# Editing a minibinder against a Pseudomonas AsnC family protein

Target, an AsnC family protein from Pseudomonas: MPKYSKIEPYDWLLGQCYDRIVAYLAGTTTNAVQIRRANKGIPPFSDDKAISKPYDLLLGTMSDVALAKIFCVTAYEIGRRRRLLQVDIYEPRQGLKLEDFDHLLPTTSNAEIARRAGCSRQAVAQRRKRLNCAKPVLP

Starting binder: SSEKFLKELEETFIAAEIIKRLGGKGAKKNNPLVKLIFADGEGSWDLVFEYVFEFIAKLYKLSDEEKKKYRAKAKKILDKIVKEDKKKRAKQ

Computed backbone of the complex, before any changes:
């Protein structure tokens, strides 16, 4: 019997967002999340006083031009804000790897993982085989 | 204002959908929203909805009563964006 069953799938979120959000997702109390986070030595998520715009969450995750189009501001404004917050410019070749999607293998199709990871369906199949993880029957 | 809140909420959902469509390629792995976008199961947007709604509601200093009032409309906005994504996938 696992001792910490409900929060465990969300351990990677601890300290990355409010404990309240993790508690909501895990179906448990904020206090339970707080205790588990503290036991792992992870400091609480705190408000970043420098974050004051919605697009602040997204700086560096796509080009300044792309963000400017979505938020109806200039690319200059996005770039200035990004530099002020000391966030590196978007790097298309730098990002999540196929290995970062291992948690989805039991419940997600090769096609969907391939789309998310930016790789071939064959690469996902090889990863699944290497980890001895069965494909889901249907998504 | 409520109009501005919902507009910026919608814009953030649109950005999240674009990141999810592009896959992990180029997305910053240590960004909290990016992590949530790619943690959800196939077809699920629950993680993204809760994170974005709470974050934007906090920026606009919405009370618990105001958040309760706007939650259904925010969900409809995300559902519309997700529906457009499904149409794109169905076309292959």
């Amino acid at each position: 019997m696992p001792k910490y069953s409900k929060i465990e799938p969300y351990d990677w979120l601890l300290g990355q967002c409010y404990d309240r959000i993790v508690a909501y997702l895990a179906g448990t109390t904020t206090n339970a999340v707080q205790i588990r986070r503290a036991n792992k030595g992870i400091p609480p998520f705190s408000d970043d006083k420098a974050i004051s715009k919605p697009y602040d969450l997204l700086l560096g995750t796509m080009s300044d031009v792309a963000l400017a189009k979505i938020f109806c501001v200039t690319a200059y404004e996005i770039g200035r804000r990004r530099r002020l917050l000391q966030v590196d410019i978007y790097e298309p070749r730098q990002g999540l790897k196929l290995e970062d999607f291992d948690h989805l293998l039991p419940t997600t199709s090769n096609a969907e993982i391939a789309r998310r990871a930016g790789c071939s369906r064959q690469a996902v199949a090889q990863r699944r085989k290497r980890l001895n993880c069965a494909k889901p029957v249907l998504p | 204002s409520s109009e501005k809140f919902l507009k910026e909420l919608e814009e953030t959902f649109i950005a999240a959908e674009i990141i999810k469509r592009l896959g992990g390629k180029g997305a910053k792995k240590n960004n909290p929203l990016v992590k949530l976008i790619f943690a959800d199961g196939e077809g699920s947007w629950d993680l993204v909805f809760e994170y974005v709604f709470e974050f934007i509601a906090k920026l606009y200093k919405l009370s618990d009563e105001e958040k309760k009032k706007y939650r259904a409309k925010a969900k409809k906005i995300l559902d519309k964006i997700v529906k457009e994504d499904k149409k794109k996938r169905a076309k292959q």

Every structure and binding outcome here is computed rather than measured.

## 1. Binder positions 32, 35, 36 and 89

The edits are proline 32 to phenylalanine, lysine 35 to proline, leucine 36 to methionine and arginine 89 to serine. Pro32 grazes target Gln16, Lys35 and Leu36 meet target Trp12, Leu36 also meets target Leu13, and Arg89 lies near target Arg115.

The variant's predicted grip loosens sharply, and the starting design remains the incumbent. No reliable complex emerges. Proline at 35 may disrupt helix 2, though no edit is isolated.

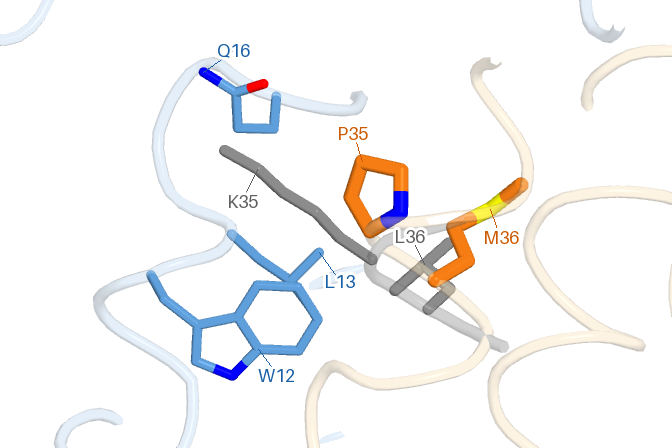
Leucine 36 to methionine and lysine 35 to proline beside target Trp12, Leu13 and Gln16, with old side chains gray, new ones orange and target residues blue. In every panel, a dashed line is a polar contact in that particular model; the discussion ignores those that don't recur across predictions.

## 2. Binder positions 11 and 55

This variant changes glutamate 11 to alanine and phenylalanine 55 to asparagine. Glu11, in helix 1, rests on target Ile70 and Phe71; Phe55, in helix 3, on target Ile51 and Leu57.

Once both edits are in the sequence, predicted affinity is higher, and they carry forward. Ala11 keeps Phe71, Asn55 keeps Leu57, and binder Leu59 picks up Ile51. Removing a charge from a hydrophobic patch may help, but either edit could be responsible.

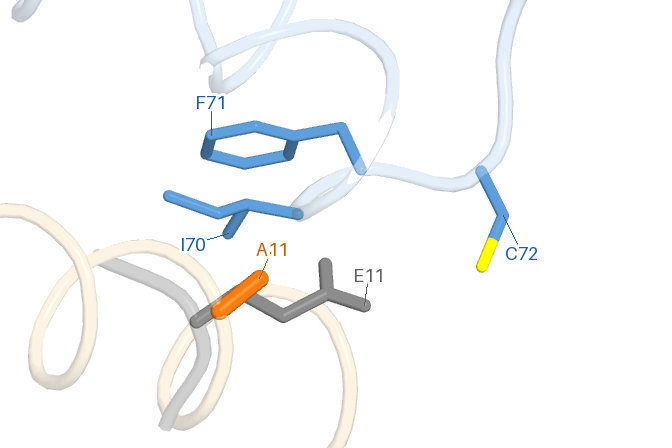
Glutamate 11 to alanine beside target Ile70, Phe71 and Cys72.

## 3. Binder positions 21, 32, 36 and 50

The edits are arginine 21 to glutamate, proline 32 to leucine, leucine 36 to glycine and glutamate 50 to histidine. Pro32 touches target Gln16 and Leu36 target Leu13; the others lack steady partners.

Engineered into the incumbent, these edits greatly loosen modelled binding. Leu32 keeps Gln16 and His50 grazes target Leu25, but Gly36 loses its contact, and binder Lys58 loses its salt bridge to target Asp47. Glycine plausibly costs both packing and helix stability.

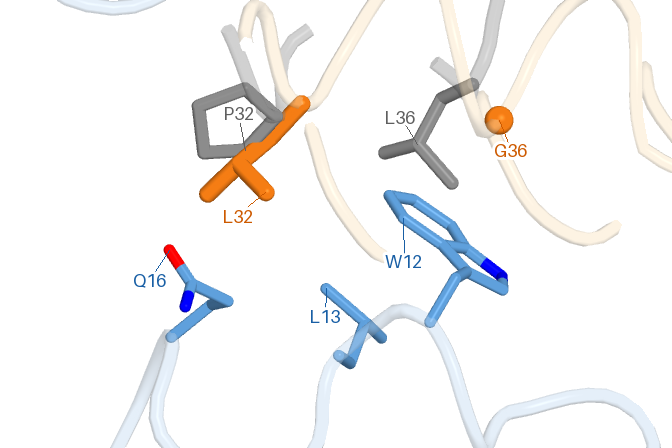
Proline 32 to leucine and leucine 36 to glycine beside target Trp12, Leu13 and Gln16.

## 4. Binder position 59

The edit is leucine 59 to glutamate, in helix 3. Leu59 nestles against target Ile51, Ser52, Lys53 and Pro54.

The computed grip loosens sharply, leaving no dependable pose. Glutamate probably pays too much to shed water against Ile51 and Pro54, even with a lysine nearby.

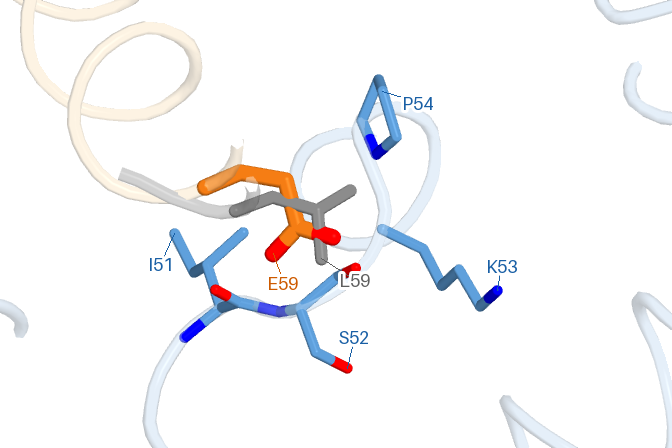
Leucine 59 to glutamate beside target Ile51, Ser52, Lys53 and Pro54.

## 5. Binder positions 8, 40, 50 and 54

This variant changes glutamate 8 to phenylalanine, aspartate 40 to leucine, glutamate 50 to arginine and glutamate 54 to alanine. Glu8 touches target Pro54, Asp40 grazes target Leu104 and Arg116, Glu50 has no steady partner, and Glu54 forms a salt bridge with target Arg20.

With these edits in place, expected affinity is far lower. The binder cannot be placed reliably. Removing the salt bridge may contribute, but the effects cannot be separated.

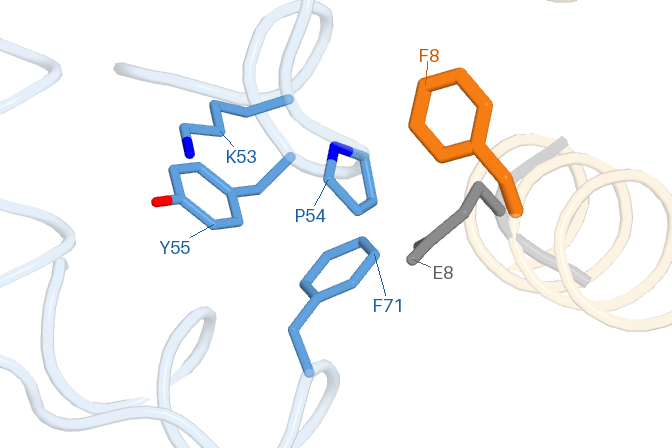
Glutamate 8 to phenylalanine beside target Lys53, Pro54, Tyr55 and Phe71.

## 6. Binder positions 42 and 59

The edits are glutamate 42 to lysine and leucine 59 to glutamate. Loop residue Glu42 sits against the like-charged target Glu112, while Leu59 covers target Ile51 through Pro54.

Built into the incumbent, the pair greatly loosens predicted binding. The pose is again uncertain. Any relief of repulsion at 42 apparently cannot offset Glu59, which is damaging alone.

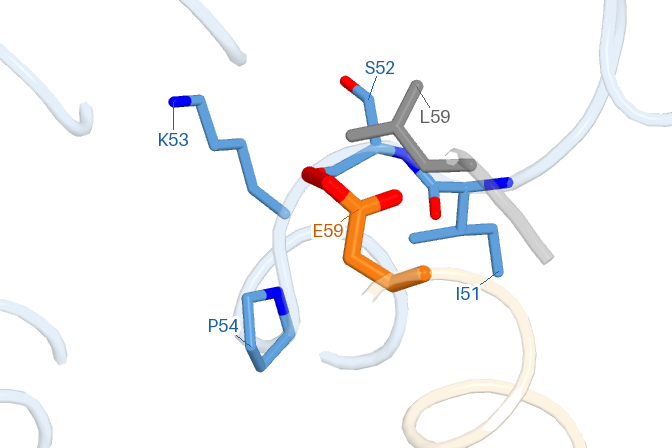
Leucine 59 to glutamate beside target Ile51 through Pro54.

## 7. Binder positions 27, 31, 40 and 51

The edits are alanine 27 to glutamate, asparagine 31 to methionine, aspartate 40 to serine and tyrosine 51 to phenylalanine. Ala27 touches target Leu96, and Asn31 meets target Thr61 and hydrogen-bonds to the backbone of target Leu57. Asp40 grazes target Leu104 and Arg116; Tyr51 meets target Cys17 and Leu57.

The modelled grip loosens sharply. In a shifted pose, Glu27 forms a salt bridge with target Arg116, Phe51 trades Leu57 for target Ile21, and Ser40 has no partner. Met31 loses the hydrogen bond, and binder Gly24 loses one to Leu96. These losses may outweigh the new bridge.

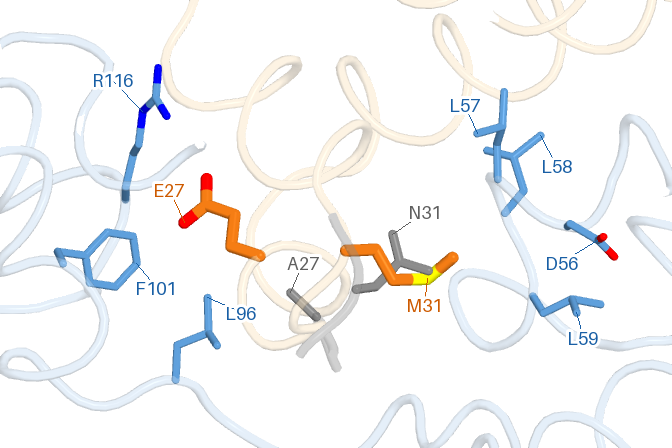
Asparagine 31 to methionine and alanine 27 to glutamate beside target Leu57, Leu58, Leu96, Phe101 and Arg116.

## 8. Binder positions 12, 27, 28 and 58

This variant changes threonine 12 to isoleucine, and alanine 27, lysine 28 and lysine 58 each to asparagine. Thr12 only brushes target Pro54, Leu57, Leu58 and Phe71. Ala27 touches target Leu96, Lys28 meets target Gly60 and Val87, and Lys58 pairs with target Asp47.

Once these edits are in, predicted affinity is higher, and the variant becomes the incumbent. The pose shifts, with Ile12 settling against Pro54, Leu58 and Phe71, and Asn58 against target Tyr18. Asn27 hydrogen-bonds to the target backbone at Ile89 and Glu91, and Asn28 at Thr61. Fuller hydrophobic packing and a better anchored loop may both contribute.

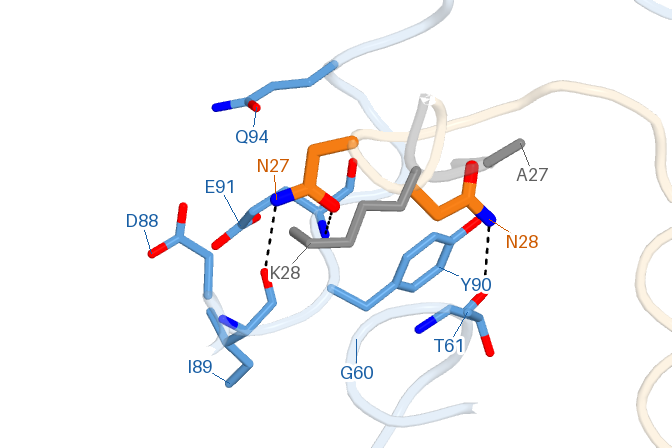
Alanine 27 and lysine 28 to asparagine beside target Thr61, Ile89, Tyr90 and Glu91.

## 9. Binder positions 12, 15, 35 and 51

The edits are isoleucine 12 to valine, alanine 15 to arginine, lysine 35 to phenylalanine and tyrosine 51 to lysine. Ile12 and Ala15 share target Leu58, Lys35 touches target Trp12, and Tyr51 touches target Leu57.

Engineered into the incumbent, the set greatly loosens computed binding. No trustworthy pose results. Two long, charged side chains facing target leucines are a plausible cause.

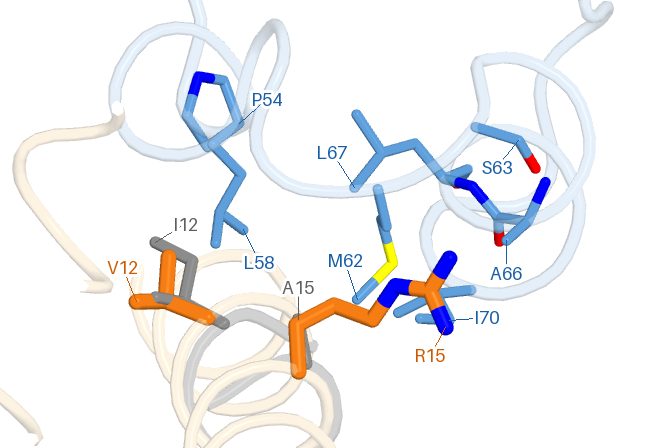
Alanine 15 to arginine and isoleucine 12 to valine beside target Pro54, Leu58, Met62 and Ile70.

## 10. Binder positions 15 and 42

This variant changes alanine 15 to tryptophan and glutamate 42 to serine. Ala15, in helix 1, sits on target Leu58; Glu42 now lacks a steady partner.

The predicted grip loosens sharply. Trp15 reaches target Leu58, Met62 and Ile70, but binder Ile18 and Ile19 lose Met62, and binder Ile12 loses target Phe71. Ser42 stays unengaged. The large ring probably displaces its neighbours.

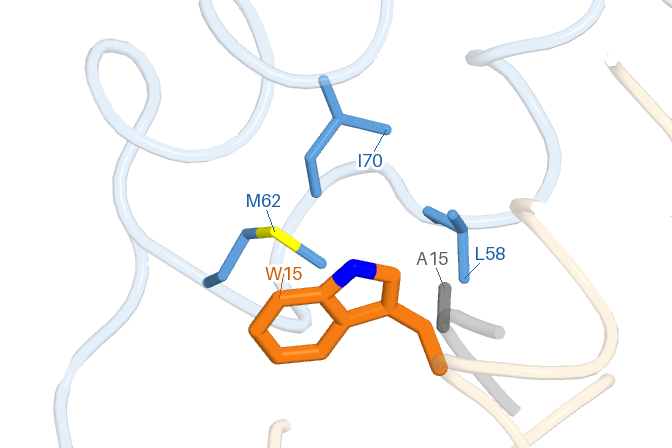
Alanine 15 to tryptophan beside target Leu58, Met62 and Ile70.

## 11. Binder positions 18 and 47

The edits are isoleucine 18 to valine and leucine 47 to isoleucine. Ile18 rests on target Met62, and Leu47 on target Tyr10.

With both in the sequence, expected affinity is lower. Val18 loses its contact, Ile47 only skims target Tyr10 and Leu25, and binder Tyr51 leaves target Leu57. Even conservative edits seem to cost useful reach.

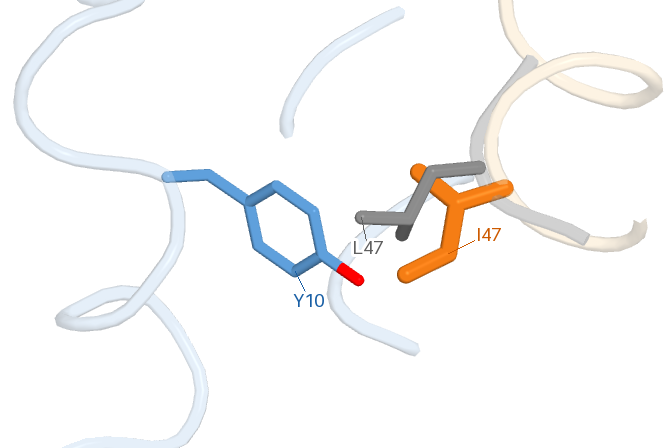
Leucine 47 to isoleucine beside target Tyr10.

## 12. Binder positions 23, 24, 40 and 59

The edits are glycine 23 to tyrosine, glycine 24 to aspartate, aspartate 40 to histidine and leucine 59 to tryptophan. Only Leu59 has steady partners, target Ile51, Ser52 and Pro54.

Added to the incumbent, these edits greatly loosen modelled binding. The binder's placement is unresolved. Tryptophan may be too bulky, or the loop may need the flexibility of its glycines.

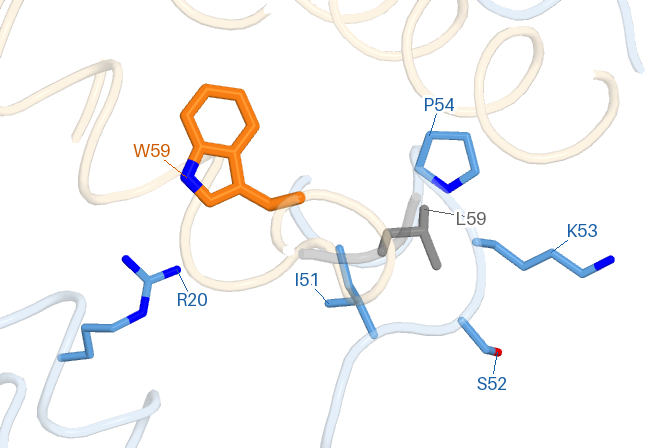
Leucine 59 to tryptophan beside target Arg20, Ile51, Ser52 and Pro54.

## 13. Binder position 59

Leucine 59 to glutamate returns in the current incumbent, where Leu59 touches target Ile51, Ser52 and Pro54.

The computed grip loosens, though less drastically than in variant 4. Glu59 keeps only Ile51, again suggesting that this site prefers a nonpolar partner.

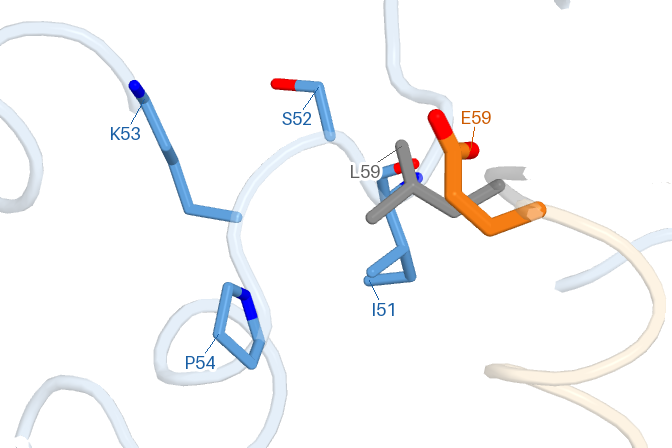
Leucine 59 to glutamate near target Ile51, Ser52, Lys53 and Pro54.

## 14. Binder positions 8 and 31

This variant changes glutamate 8 to lysine and asparagine 31 to glutamine. Glu8 touches target Pro54; Asn31 meets target Thr61 and hydrogen-bonds to the backbone of target Leu57.

Once both are in, predicted affinity is lower. Lys8 keeps Pro54 and Gln31 keeps Thr61, but the Leu57 bond disappears, as does one between binder Glu50 and target Tyr24. These contacts do not establish which edit matters.

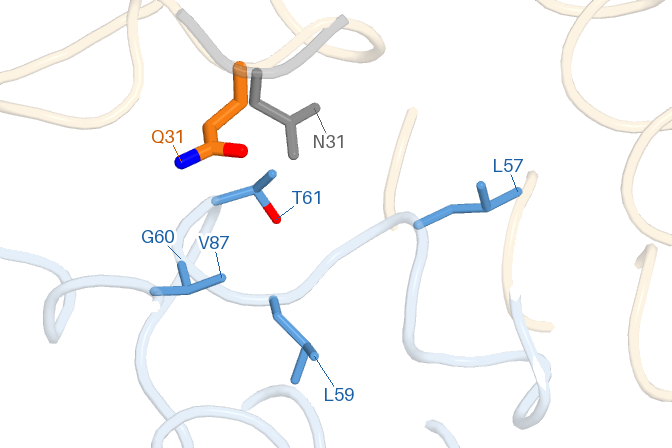
Asparagine 31 to glutamine beside target Leu57, Gly60 and Thr61.

## 15. Binder position 50

The edit is glutamate 50 to isoleucine, in helix 3. Glu50 lies against target Tyr24 and hydrogen-bonds to it.

Engineered into the incumbent, the edit tightens predicted binding and carries forward. Ile50 contacts target Tyr24 and Leu25. Binder Ile56 gains target Leu57, and binder Asn58 hydrogen-bonds to target Arg20. Covering this hydrophobic surface appears to be worth more than hydrogen bonding to Tyr24.

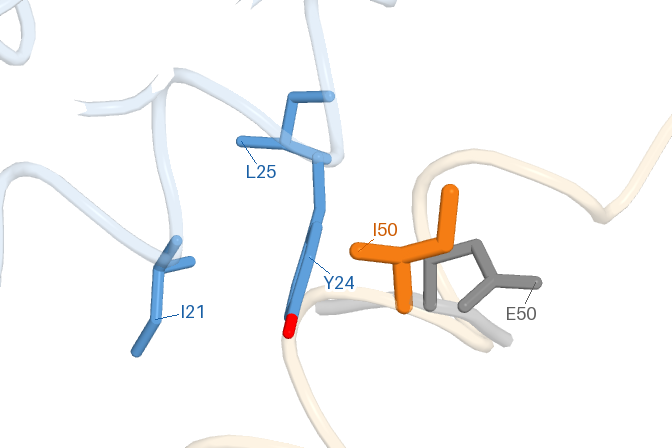
Glutamate 50 to isoleucine beside target Ile21, Tyr24 and Leu25.

## 16. Binder positions 38, 39, 51 and 56

The edits are phenylalanine 38 to isoleucine, alanine 39 to lysine, tyrosine 51 to leucine and isoleucine 56 to alanine. Phe38 and Ala39 lack steady partners. Tyr51 spans target Leu13, Cys17, Leu25 and Leu57, and Ile56 meets target Pro54 and Leu57.

The modelled grip loosens sharply, without a credible pose. Shrinking positions 51 and 56 may hollow out the interface, though the other edits could contribute.

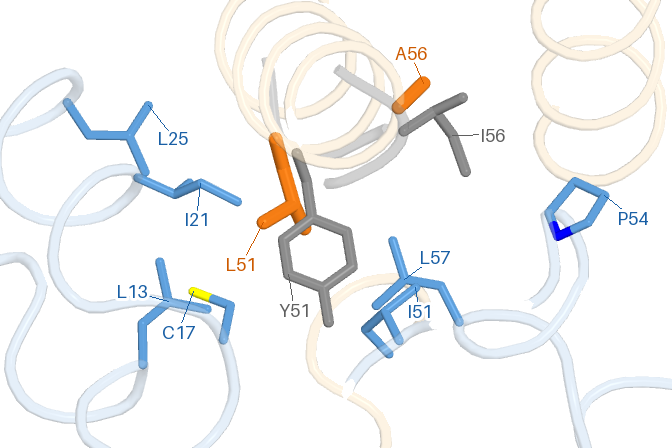
Tyrosine 51 to leucine and isoleucine 56 to alanine beside target Leu13, Cys17, Leu25, Pro54 and Leu57.

## 17. Binder position 31

Asparagine 31 to glutamine now comes alone. Asn31 still touches target Thr61 and bonds to the backbone of target Leu57.

With this edit in place, expected affinity is about unchanged, and the incumbent stays. Gln31 keeps Thr61 without the hydrogen bond, which therefore seems dispensable. This points toward Lys8 as the liability in variant 14, although the backgrounds differ.

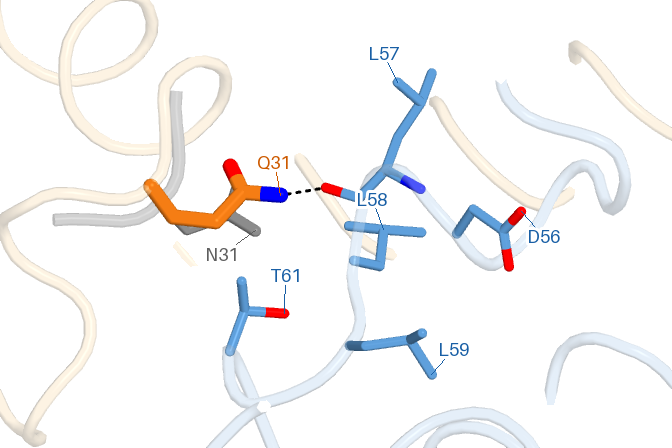
Asparagine 31 to glutamine beside target Leu57, Leu58 and Thr61.

## 18. Binder position 47

The edit is leucine 47 to methionine, in helix 3. Leu47 contacts target Tyr10 and Leu25.

Built into the incumbent, it roughly preserves computed binding and is not adopted. Met47 keeps both partners, though binder Tyr51 loses target Leu13 and Leu25. Flexible methionine probably supplies the reach that isoleucine lacks here.

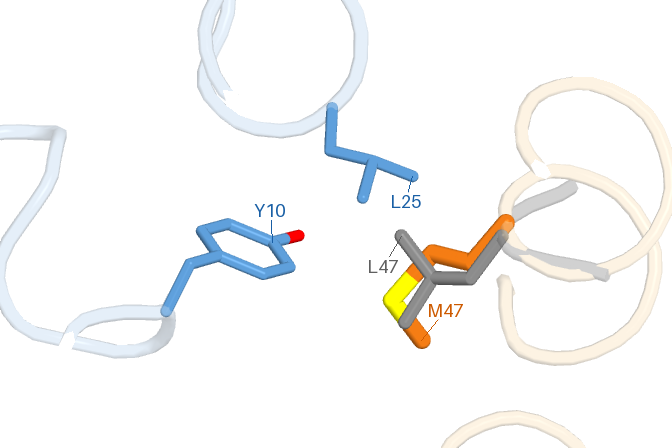
Leucine 47 to methionine beside target Tyr10 and Leu25.

## What this target wants from a binder

Variant 15 is the best design, predicted to bind far better than the start. It combines the edits of variants 2, 8 and 15: Ala11, Ile12, Asn27, Asn28, Ile50, Asn55 and Asn58.

Final binder: SSEKFLKELEAIFIAAEIIKRLGGKGNNKNNPLVKLIFADGEGSWDLVFIYVFENIANLYKLSDEEKKKYRAKAKKILDKIVKEDKKKRAKQ

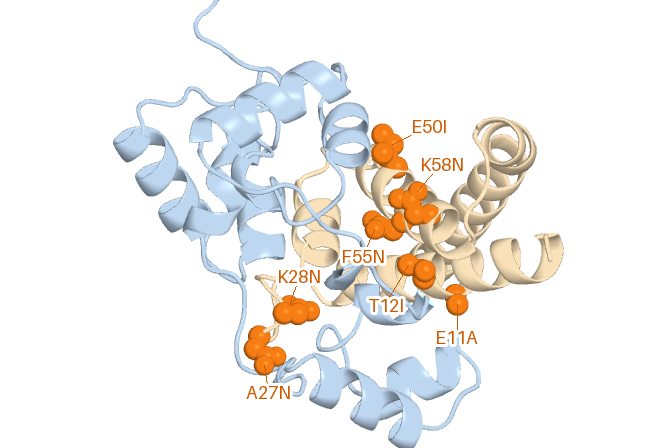
The final complex, with the target pale blue, the binder pale orange and side chains that differ from the start as orange spheres.

The predictions favor closely fitted hydrophobic side chains along binder helix 3. Single edits give the clearest evidence, for Leu59 against target Ile51 through Pro54 and Ile50 against target Tyr24 and Leu25. Position 47 accepts leucine or methionine. Combined edits suggest keeping binder Tyr51 and Ile56 around target Leu57, and binder Leu36 near target Trp12.

On helix 1, the predictions favor small residues at 11 and 15 and isoleucines at 12 and 18, facing target Leu58, Met62 and Phe71. In the following loop, they favor asparagines at 27 and 28, which bond to the target backbone. These preferences also rest on combined edits.

The clearest thing to avoid is glutamate at 59. More tentatively, the predictions disfavor bulk at 15, lysine at 8, shorter side chains at 18 and 56, nonaromatic residues at 51, and proline at 35 or glycine at 36.